# A nanobody interface around a helical glutamate

A glutamate on a helix of the target, an ANTAR domain-containing protein, lay where two loops of the starting nanobody met. Nothing was measured in the laboratory: structures and effects alike were computed. Numbering runs sequentially along each chain, rather than by an antibody scheme.

Target sequence: MDDWRRFAQQMASLARDLLSQESLHDTLDRITASATELVEDCDAAGILILRGTKVQSLAPTEQVVIDSDALQGRVGEGPCFDAARSGTGERQFRIADFTDEAQRWPKYVPEARKLNLGSMMGFLLFTEDEDLGALNMYSYRPGAFTEADETAGWLLASHAAVAFSSARTHAQMQEAIGTRHIIGEAMGILMGRHRMSEDQAFAALRRYSQDHNVKLRNVAAQVCERGGLPEPTDKR

Starting binder sequence: QLQLVESGGGLVQAGGSMRLSCAASRNIRNLRVGWHRQAPGKQRELVAKIFKYRPNYADSVKGRFTISRDNTKNTVYLQMNSLKVEDTAVYYCAADSLLERRTYWGQGTQVTVSS

Here is the predicted structure of the unmutated complex.
């Protein structure tokens, strides 16, 4: 019971970190650290991001996580690719013994065994179009993970999924703020060079954006780089 | 809070053996625990660490030093054999928590290897 009390305290701490808007990377680092420090049988953990066929590792606790993720990407097969294709709604995946899975992943499993991987658990964090995020937990021993370990992994994955949702919302807000700043900067240039009112400067940017099918922020970026719209100044 | 207390240091002849102990105030079974040392005028360096079942050693001590742990006693050991004068240092027990982003240190124990 002391182990579950400590685990519950760490989950509460993770929830508070989300409210404090700790960076996504810091939160994910704490989640994979929690996997190795609070789940007895977990030797290594990380978060795999799959975008199409490209694989990226986030918050790996050991190099073996990065190597396993890259391997899946190189051979185009493995647990994360199956999860992306599944459509079954299953949000967790378990490999009790990598040698038992060689027929299922004939390219991935032999190479994963060279990394000394014995078993794993994977937990889907999100799927969106062709993109996928998963929390992966590894052991060097086959048959290592218990039902209690799966429960802990699911709780960690739930926190990771919330962290991604929260960070995506925050990133979208920061993008919008950054876009407003560069538009304001471009408007200031147009107002100063062409003696436009604020309304006229915004209208000029918007008209150019519409006429050339270029996003407003990219038009603004061009104005900031060039000192004016790419067109002749007759649009003042 | 975690407290670490080293013991077992002292004076030893070159070629001799010594065992250091580090007692933890609470369970450290899932932390990255190990030993660092600092010789006079030098930077503190990792000597050995253990995470779960996997030890790791500095090249200078491989084959001579063995790290082990007894989780029932919350204790980490460093068995040092074939000691050399250059092993003379203050030895610190350390426990790393990635989760807390913190390293806990003991106060150190002096090991002096005489020629």
């Amino acid at each position: 019971m002391d182990d579950w009390r400590r685990f519950a305290q760490q989950m509460a701490s993770l929830a508070r970190d989300l409210l404090s808007q700790e960076s996504l990377h810091d939160t994910l680092d704490r989640i994979t650290a929690s996997a190795t420090e609070l789940v007895e049988d977990c030797d290594a953990a990380g978060i795999l991001i799959l975008r199409g066929t490209k694989v990226q590792s986030l918050a790996p606790t050991e190099q073996v996580v990065i190597d396993s993720d890259a391997l899946q990407g190189r051979v185009g097969e493995g647990p994360c690719f199956d999860a992306a294709r599944s459509g079954t709604g299953e949000r967790q995946f378990r490999i009790a013994d990598f040698t038992d899975e060689a027929q299922r992943w004939p390219k991935y499993v032999p190479e994963a065994r060279k990394l000394n991987l014995g078993s794993m658990m994977g937990f889907l964090l999100f799927t969106e179009d062709e993109d996928l995020g998963a929390l992966n937990m590894y052991s060097y021993r086959p048959g290592a993970f218990t039902e209690a370990d799966e429960t802990a992994g699911w709780l960690l994955a739930s926190h990771a999924a919330v962290a991604f949702s929260s960070a995506r919302t925050h990133a979208q807000m920061q993008e919008a703020i950054g876009t407003r700043h560069i538009i304001g900067e471009a408007m200031g240039i147009l107002m100063g060079r062409h003696r436009m009112s604020e309304d006229q400067a915004f209208a000029a940017l918007r008209r150019y954006s519409q006429d050339h099918n270029v996003k407003l922020r990219n038009v603004a970026a061009q104005v900031c780089e060039r000192g004016g719209l790419p067109e002749p100044t007759d649009k003042r | 809070q975690l407290q670490l207390v080293e013991s077992g240091g002292g004076l030893v002849q070159a070629g001799g053996s010594m065992r250091l102990s580090c007692a933890a105030s609470r369970n450290i079974r899932n932390l990255r625990v190990g030993w660092h040392r600092q010789a006079p005028g030098k930077q503190r360096e990792l000597v050995a660490k253990i995470f779960k079942y996997r030890p790791n050693y500095a090249d200078s001590v491989k084959g001579r030093f063995t790290i082990s742990r007894d989780n029932t006693k919350n204790t980490v050991y460093l068995q040092m054999n074939s000691l050399k004068v250059e092993d003379t240092a203050v030895y610190y027990c350390a426990a790393d928590s990635l989760l807390e982003r913190r390293t806990y240190w003991g106060q150190g124990t002096q090991v002096t290897v005489s020629s």

That glutamate, target E37, formed hydrogen bonds with S97 and the backbone of L98 and L99 in the binder's CDR3 loop, and its own backbone bonded to N30 in CDR1. Binder R29 paired with target E40, while K52 in CDR2 bonded to the backbone of target T36, V39, E40 and C42. Each variant was made from, and compared with, the best design so far.

## The binder loops around target E37

The predicted outcome of L31Y, D96Q and R101S was a large loss of binding. Binder L31 in CDR1 and D96 in CDR3 had only grazed target E37, whereas binder R101 had formed a salt bridge with target E22. Serine cannot keep that charge pair, but the variant could not be placed reliably, so the cause remained uncertain.

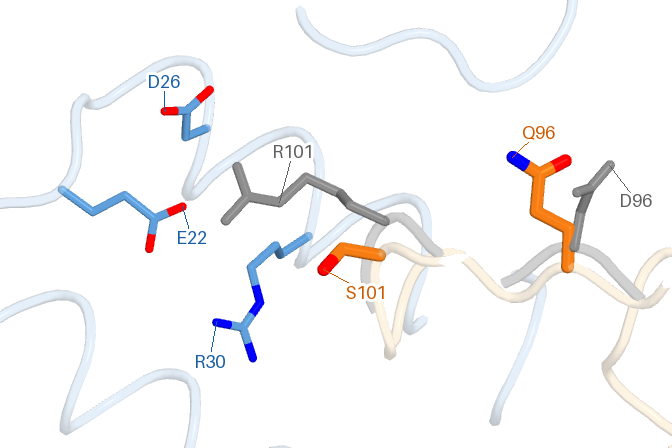
R101S and D96Q laid onto the earlier pose, with old side chains gray, new ones orange and target E22, D26 and R30 blue. Throughout, dashed lines are the polar contacts of just the one model drawn; the text goes by what most predictions agree on, which may be fewer bonds.

Put simply, R29Y, L31Q and L99Y were predicted to make the binder stick less tightly. Binder position 29 gave up the charge that had paired with target E40, and a bulky ring replaced the leucine resting against target Q10, S34 and L38. Either could have mattered, though no dependable pose emerged.

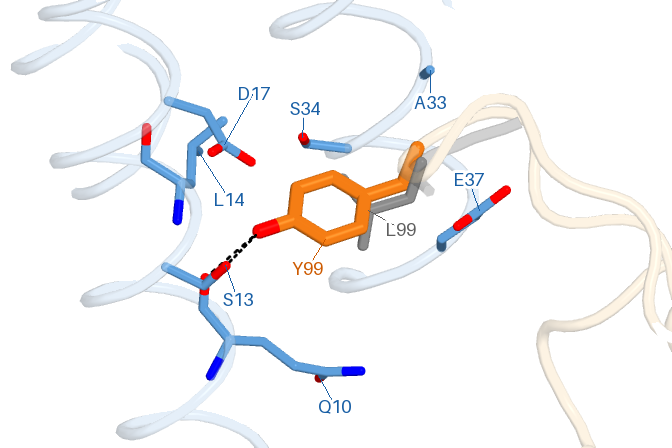
L99Y with target Q10, L14, S34 and E37.

For R54L, L99S and R101Y, the takeaway was that modelled binding deteriorated sharply. Binder R54 in CDR2 had leaned on target Y140, and serine at binder position 99 offered much less nonpolar surface than leucine. Lost packing was plausible, but the new contacts could not be established.

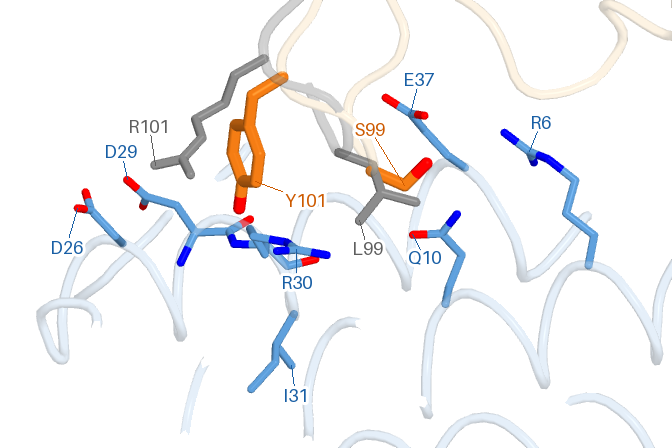
L99S and R101Y laid onto the earlier pose, with target Q10, R30 and E37.

The computed outcome of R26L, R32E and L98Y was a loss of binding. Removing binder R26 from beside target R6 should have eased repulsion. However, binder R32 had lain near target E37, where an acid might be repelled, and tyrosine may have been too large for binder L98's place against target A33. The pose was too uncertain to test these ideas.

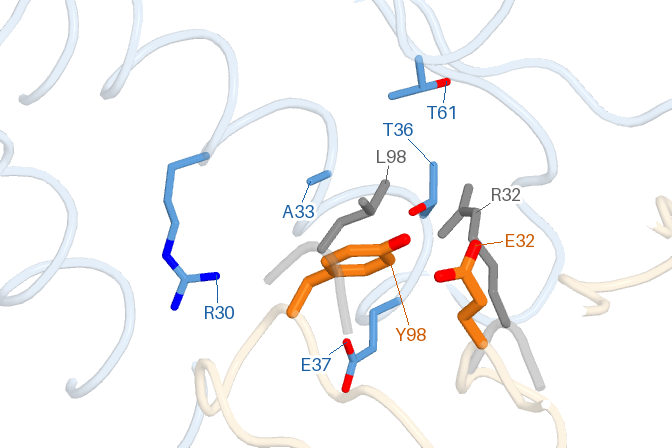
L98Y and R32E with target A33, T36, E37 and T61.

In short, R32S, R54F and L99Y were expected to make the binder hold far less tightly. The variant shed two positive charges near a largely acidic surface and again put tyrosine at binder position 99. Without a trustworthy complex, charge and bulk could not be separated as causes.

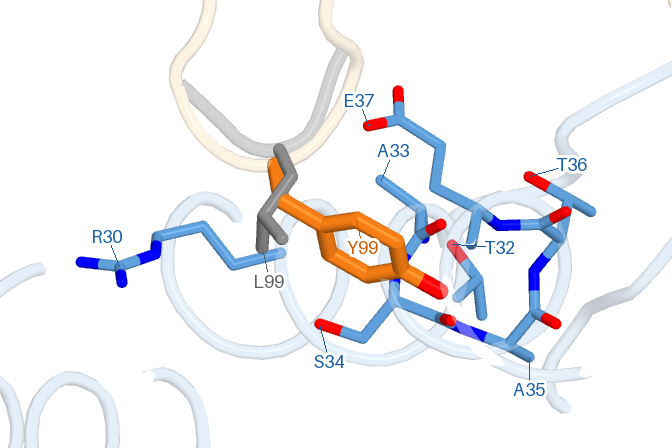
L99Y laid onto the earlier pose, with target A33, S34 and E37.

The verdict on L99I and R101Y was that predicted binding fell steeply. Isoleucine kept binder position 99 nonpolar but branched nearer the backbone, while tyrosine removed the charge that had paired with target E22. No reliable arrangement showed which mattered.

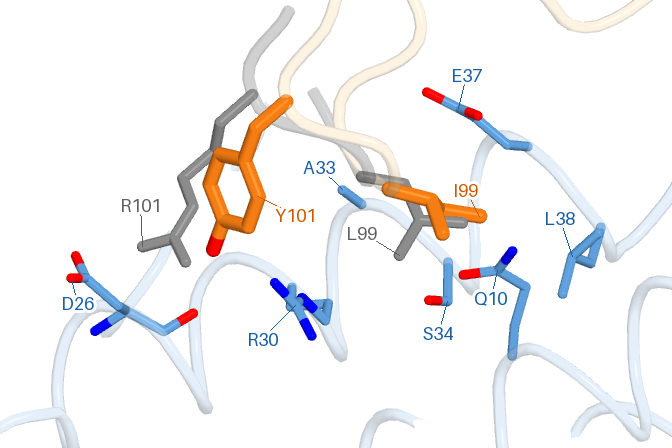
L99I and R101Y with target Q10, R30, S34 and L38.

The result of R26W and R101Y was a large predicted loss of binding. These binder arginines had sat near target R6 and R30, respectively, but exchanging like charges for aromatic rings brought no net benefit and left the pose unresolved. The starting sequence remained the best design so far.

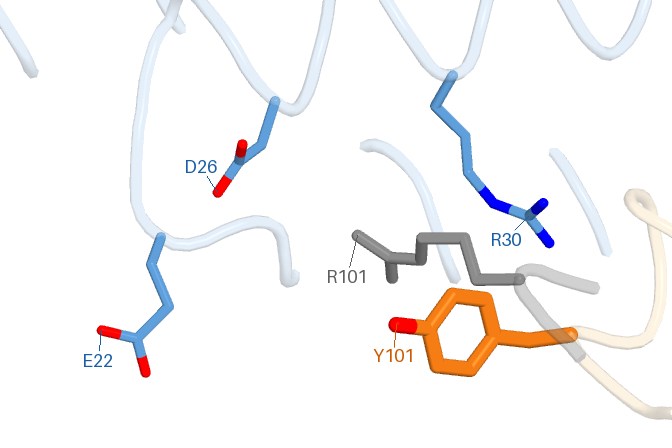
R101Y with target E22, D26 and R30.

## CDR3 against the helix and CDR1 beside target E40

Put simply, R29K and L98A made the binder stick more tightly in the prediction. Binder K29 kept the salt bridge with target E40 and also packed against it. Binder A98 still touched target A33, and the backbone at binder positions 98 and 99 gained hydrogen bonds to target R30, although binder K52 lost its bond to target T36. Alanine may have let CDR3 settle more comfortably, but neither mutation was tested alone. Both were carried forward.

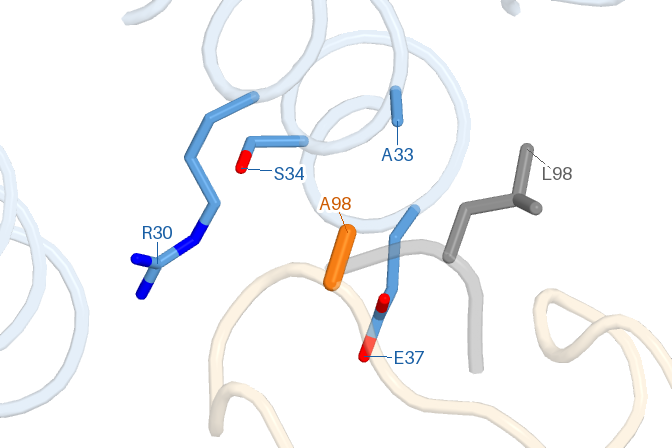
L98A with target R30, A33, S34 and E37.

For K29R, Y53D and A98L, the takeaway was that computed binding deteriorated. Binder D53 gained a salt bridge with target R141, where tyrosine had made no lasting contact, but binder R29 lost lysine's packing against target E40. The new charge pair apparently did not offset the two reversions, and the variant was dropped.

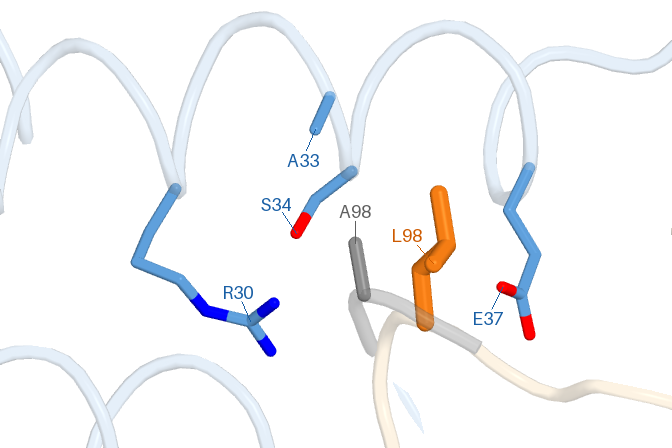
A98L with target R30, A33, S34 and E37.

The predicted outcome of N30T and L99V was a gain in binding. Binder T30 preserved the hydrogen bond to the backbone of target E37 and added packing against target E40. Binder V99 stayed on target S34, E37 and L38 while giving up leucine's contacts with target Q10, L14 and R30. Compact, branched side chains may have fitted better despite their shorter reach, and both were retained.

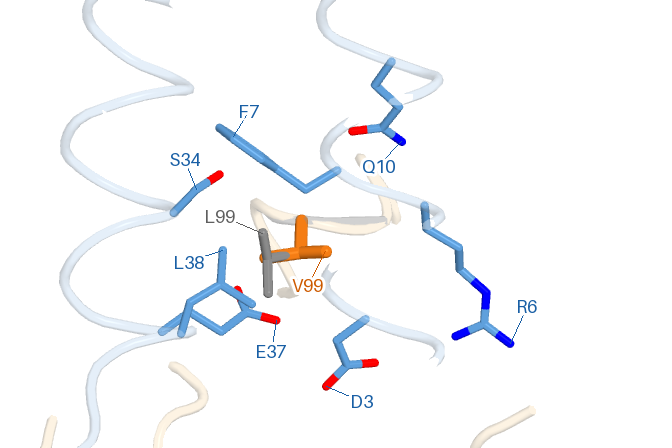
L99V with target Q10, S34, E37 and L38, the old binder laid onto the new pose.

## The charged margins and the helical core

Stated plainly, K52W, V99N and R101W were predicted to loosen the binder's hold greatly. Binder K52 had bonded to the backbone of target E40 and C42 and paired with target D43, a role tryptophan is ill suited to fill. Asparagine also made a nonpolar packing position polar. These explanations stayed tentative because no credible pose was found.

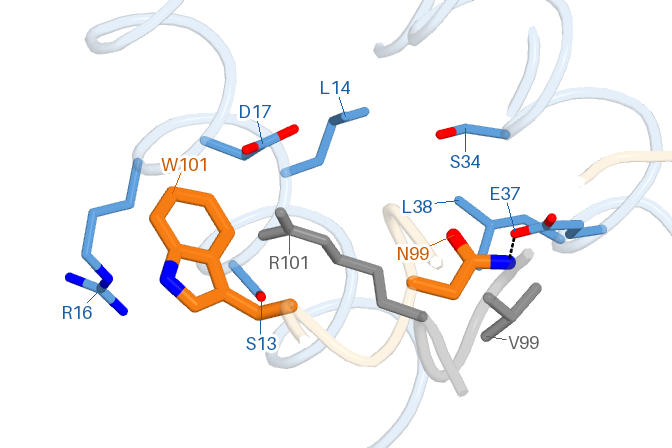
V99N and R101W with target L14, S34, E37 and L38.

The verdict on E100D and R101D was that modelled binding declined. Binder D101 replaced a like-charge encounter with a salt bridge to target R30, while binder position 100 merely moved from brushing target Q10 to brushing R30. These seemingly favorable contacts did not explain the loss, and the variant was set aside.

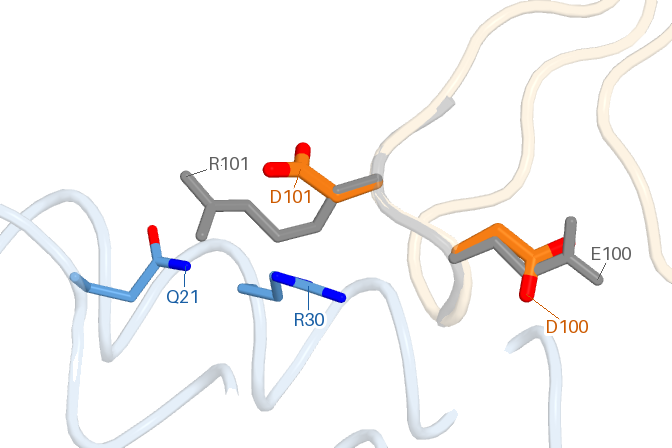
R101D and E100D with target Q21 and R30, the old binder laid onto the new pose.

The computed outcome of R32K, S97R and E100D was a large loss of binding. Binder position 32 lost its hydrogen bond to target T36, and binder position 97 lost its bond to target E37. Despite its complementary charge, the new arginine hardly met that glutamate, suggesting that a short hydroxyl suited the space better. Binder D100 made no stable contact.

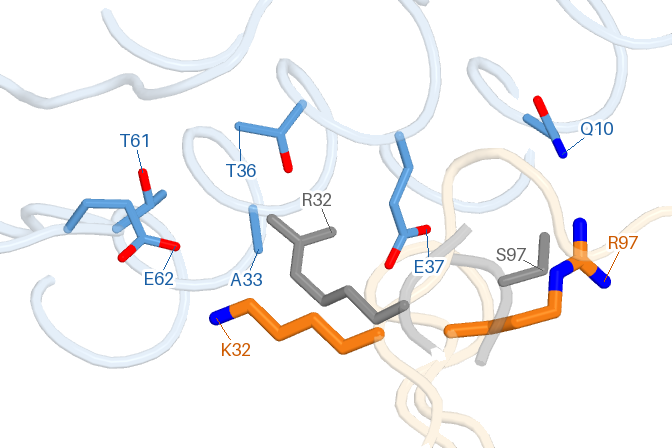
R32K and S97R with target T36, E37, T61 and E62.

In short, R54G, S97F and R101Q were expected to make the binder stick far less tightly. Binder R54 had formed a salt bridge with target E62 and a hydrogen bond to target Y140, and glycine has no side chain to supply either. Phenylalanine lacked the hydroxyl through which binder S97 had held target E37, while glutamine removed the binder's positive charge beside target R30. The missing polar bonds were a plausible cause, although the variant's placement was too doubtful to confirm it.

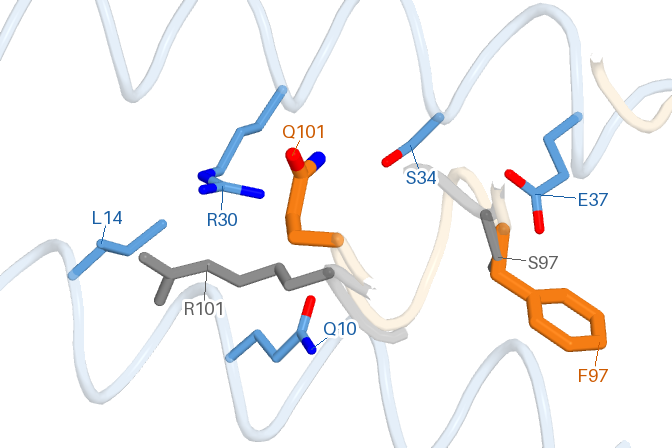
R101Q and S97F laid onto the earlier pose, with target R30, S34 and E37.

For R32H, Y53R and E100D, the takeaway was that predicted binding improved. Binder R53 formed a salt bridge with target D43, which tyrosine had only skimmed, and binder R54 also paired with D43. This may have outweighed the new arginine's nearness to target R141 and the loss of contacts from binder positions 32 and 51 to target T36. Neither H32 nor D100 touched the target consistently, but all three mutations were carried forward.

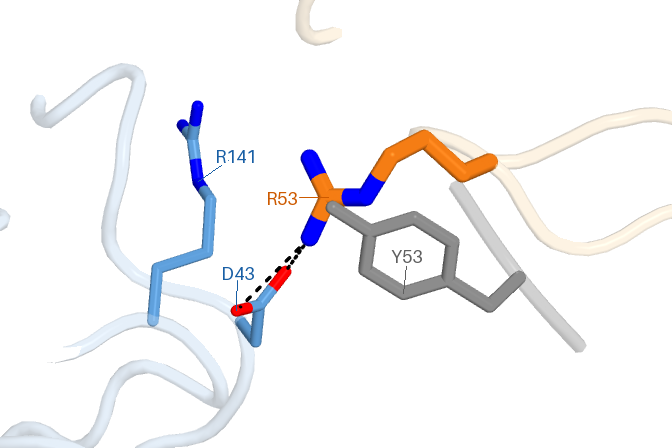
Y53R with target D43 and R141.

The modelled outcome of K29R, A98L and V99L was a severe loss of binding. The restored leucines added contacts with target Q10, L14 and R30, and binder R29 still paired with target E40, while binder R54 lost its bridge to target D43. The contacts hardly explained so large a decline, although bulkier side chains may have seated the loops less well. The smaller residues stayed.

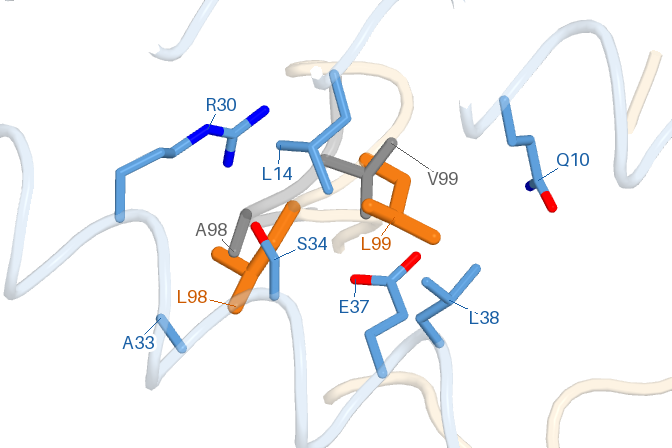
V99L and A98L with target Q10, L14, R30, A33 and E37.

Put simply, N56T, D96L and R101D were predicted to make the binder stick more tightly. Binder D101 still lay against target R30 but now formed a salt bridge where two positive charges had faced each other. Binder position 56 had no persistent contact before or after, and L96 lost the aspartate's glancing contact with target E37. Because R101D had earlier accompanied a loss, the bridge could not take the credit alone. Removing the acid at binder position 96 may have helped CDR3 accept another at position 101. All three mutations were kept.

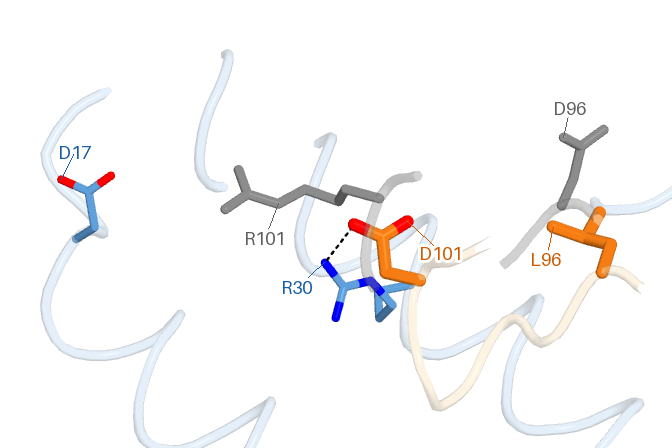
R101D and D96L with target D17 and R30.

## The interface as a whole

This last variant was the best design overall, with a confidently modelled interface and far better predicted binding than the starting nanobody. It carried R29K, N30T, R32H, Y53R, N56T, D96L, L98A, L99V, E100D and R101D.

Final binder sequence: QLQLVESGGGLVQAGGSMRLSCAASRNIKTLHVGWHRQAPGKQRELVAKIFKRRPTYADSVKGRFTISRDNTKNTVYLQMNSLKVEDTAVYYCAALSAVDDRTYWGQGTQVTVSS

Some contacts differed from those seen when the mutations were first introduced. Binder V99 now also reached target R6 and F7, and binder D100 formed a salt bridge with target R6. Binder R53 no longer paired with target D43 and remained close to target R141, so its own contribution was unclear.

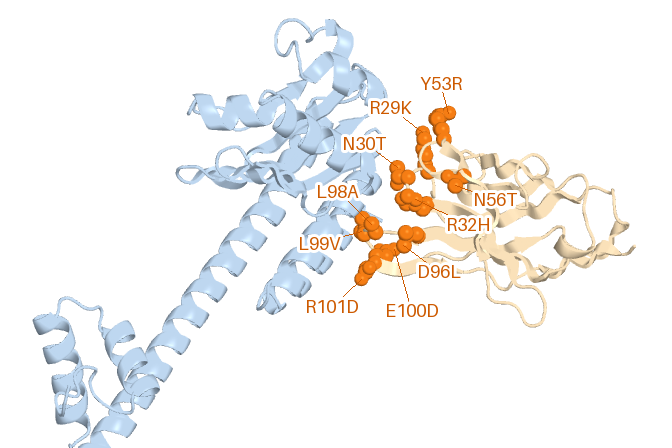
The whole final complex, with the target pale blue, the binder pale orange and the side chains that differ from the start as orange spheres.

The predictions favored a binder that surrounded target E37 with compact residues. In CDR3, this meant a serine hydroxyl at position 97 to bond with the glutamate, alanine at 98 against target A33, and a small nonpolar valine at 99 against target S34 and L38, with the backbone of the latter two also bonding to E37. In CDR1, threonine at 30 held the glutamate's backbone and leucine at 31 rested against it.

Around that core, the favored charges largely complemented the target's. Binder K29 paired with target E40, binder K52 bonded to the backbone where the target helix gave way to a loop, and binder R54 met target E62 and Y140. Aspartates at binder positions 100 and 101 faced target R6 and R30, although that pair was favored only in the company of other changes.

The predictions disfavored variants with bulky replacements at binder positions 97 to 99, polar residues at 99 or aromatic rings at 101, and those that gave up the positive side chains at 29, 52 or 54. Since every variant combined mutations, these preferences remained inferences. Taken together, they pointed to a close fit of small side chains against the helix as more valuable than the extra contacts that larger ones could reach.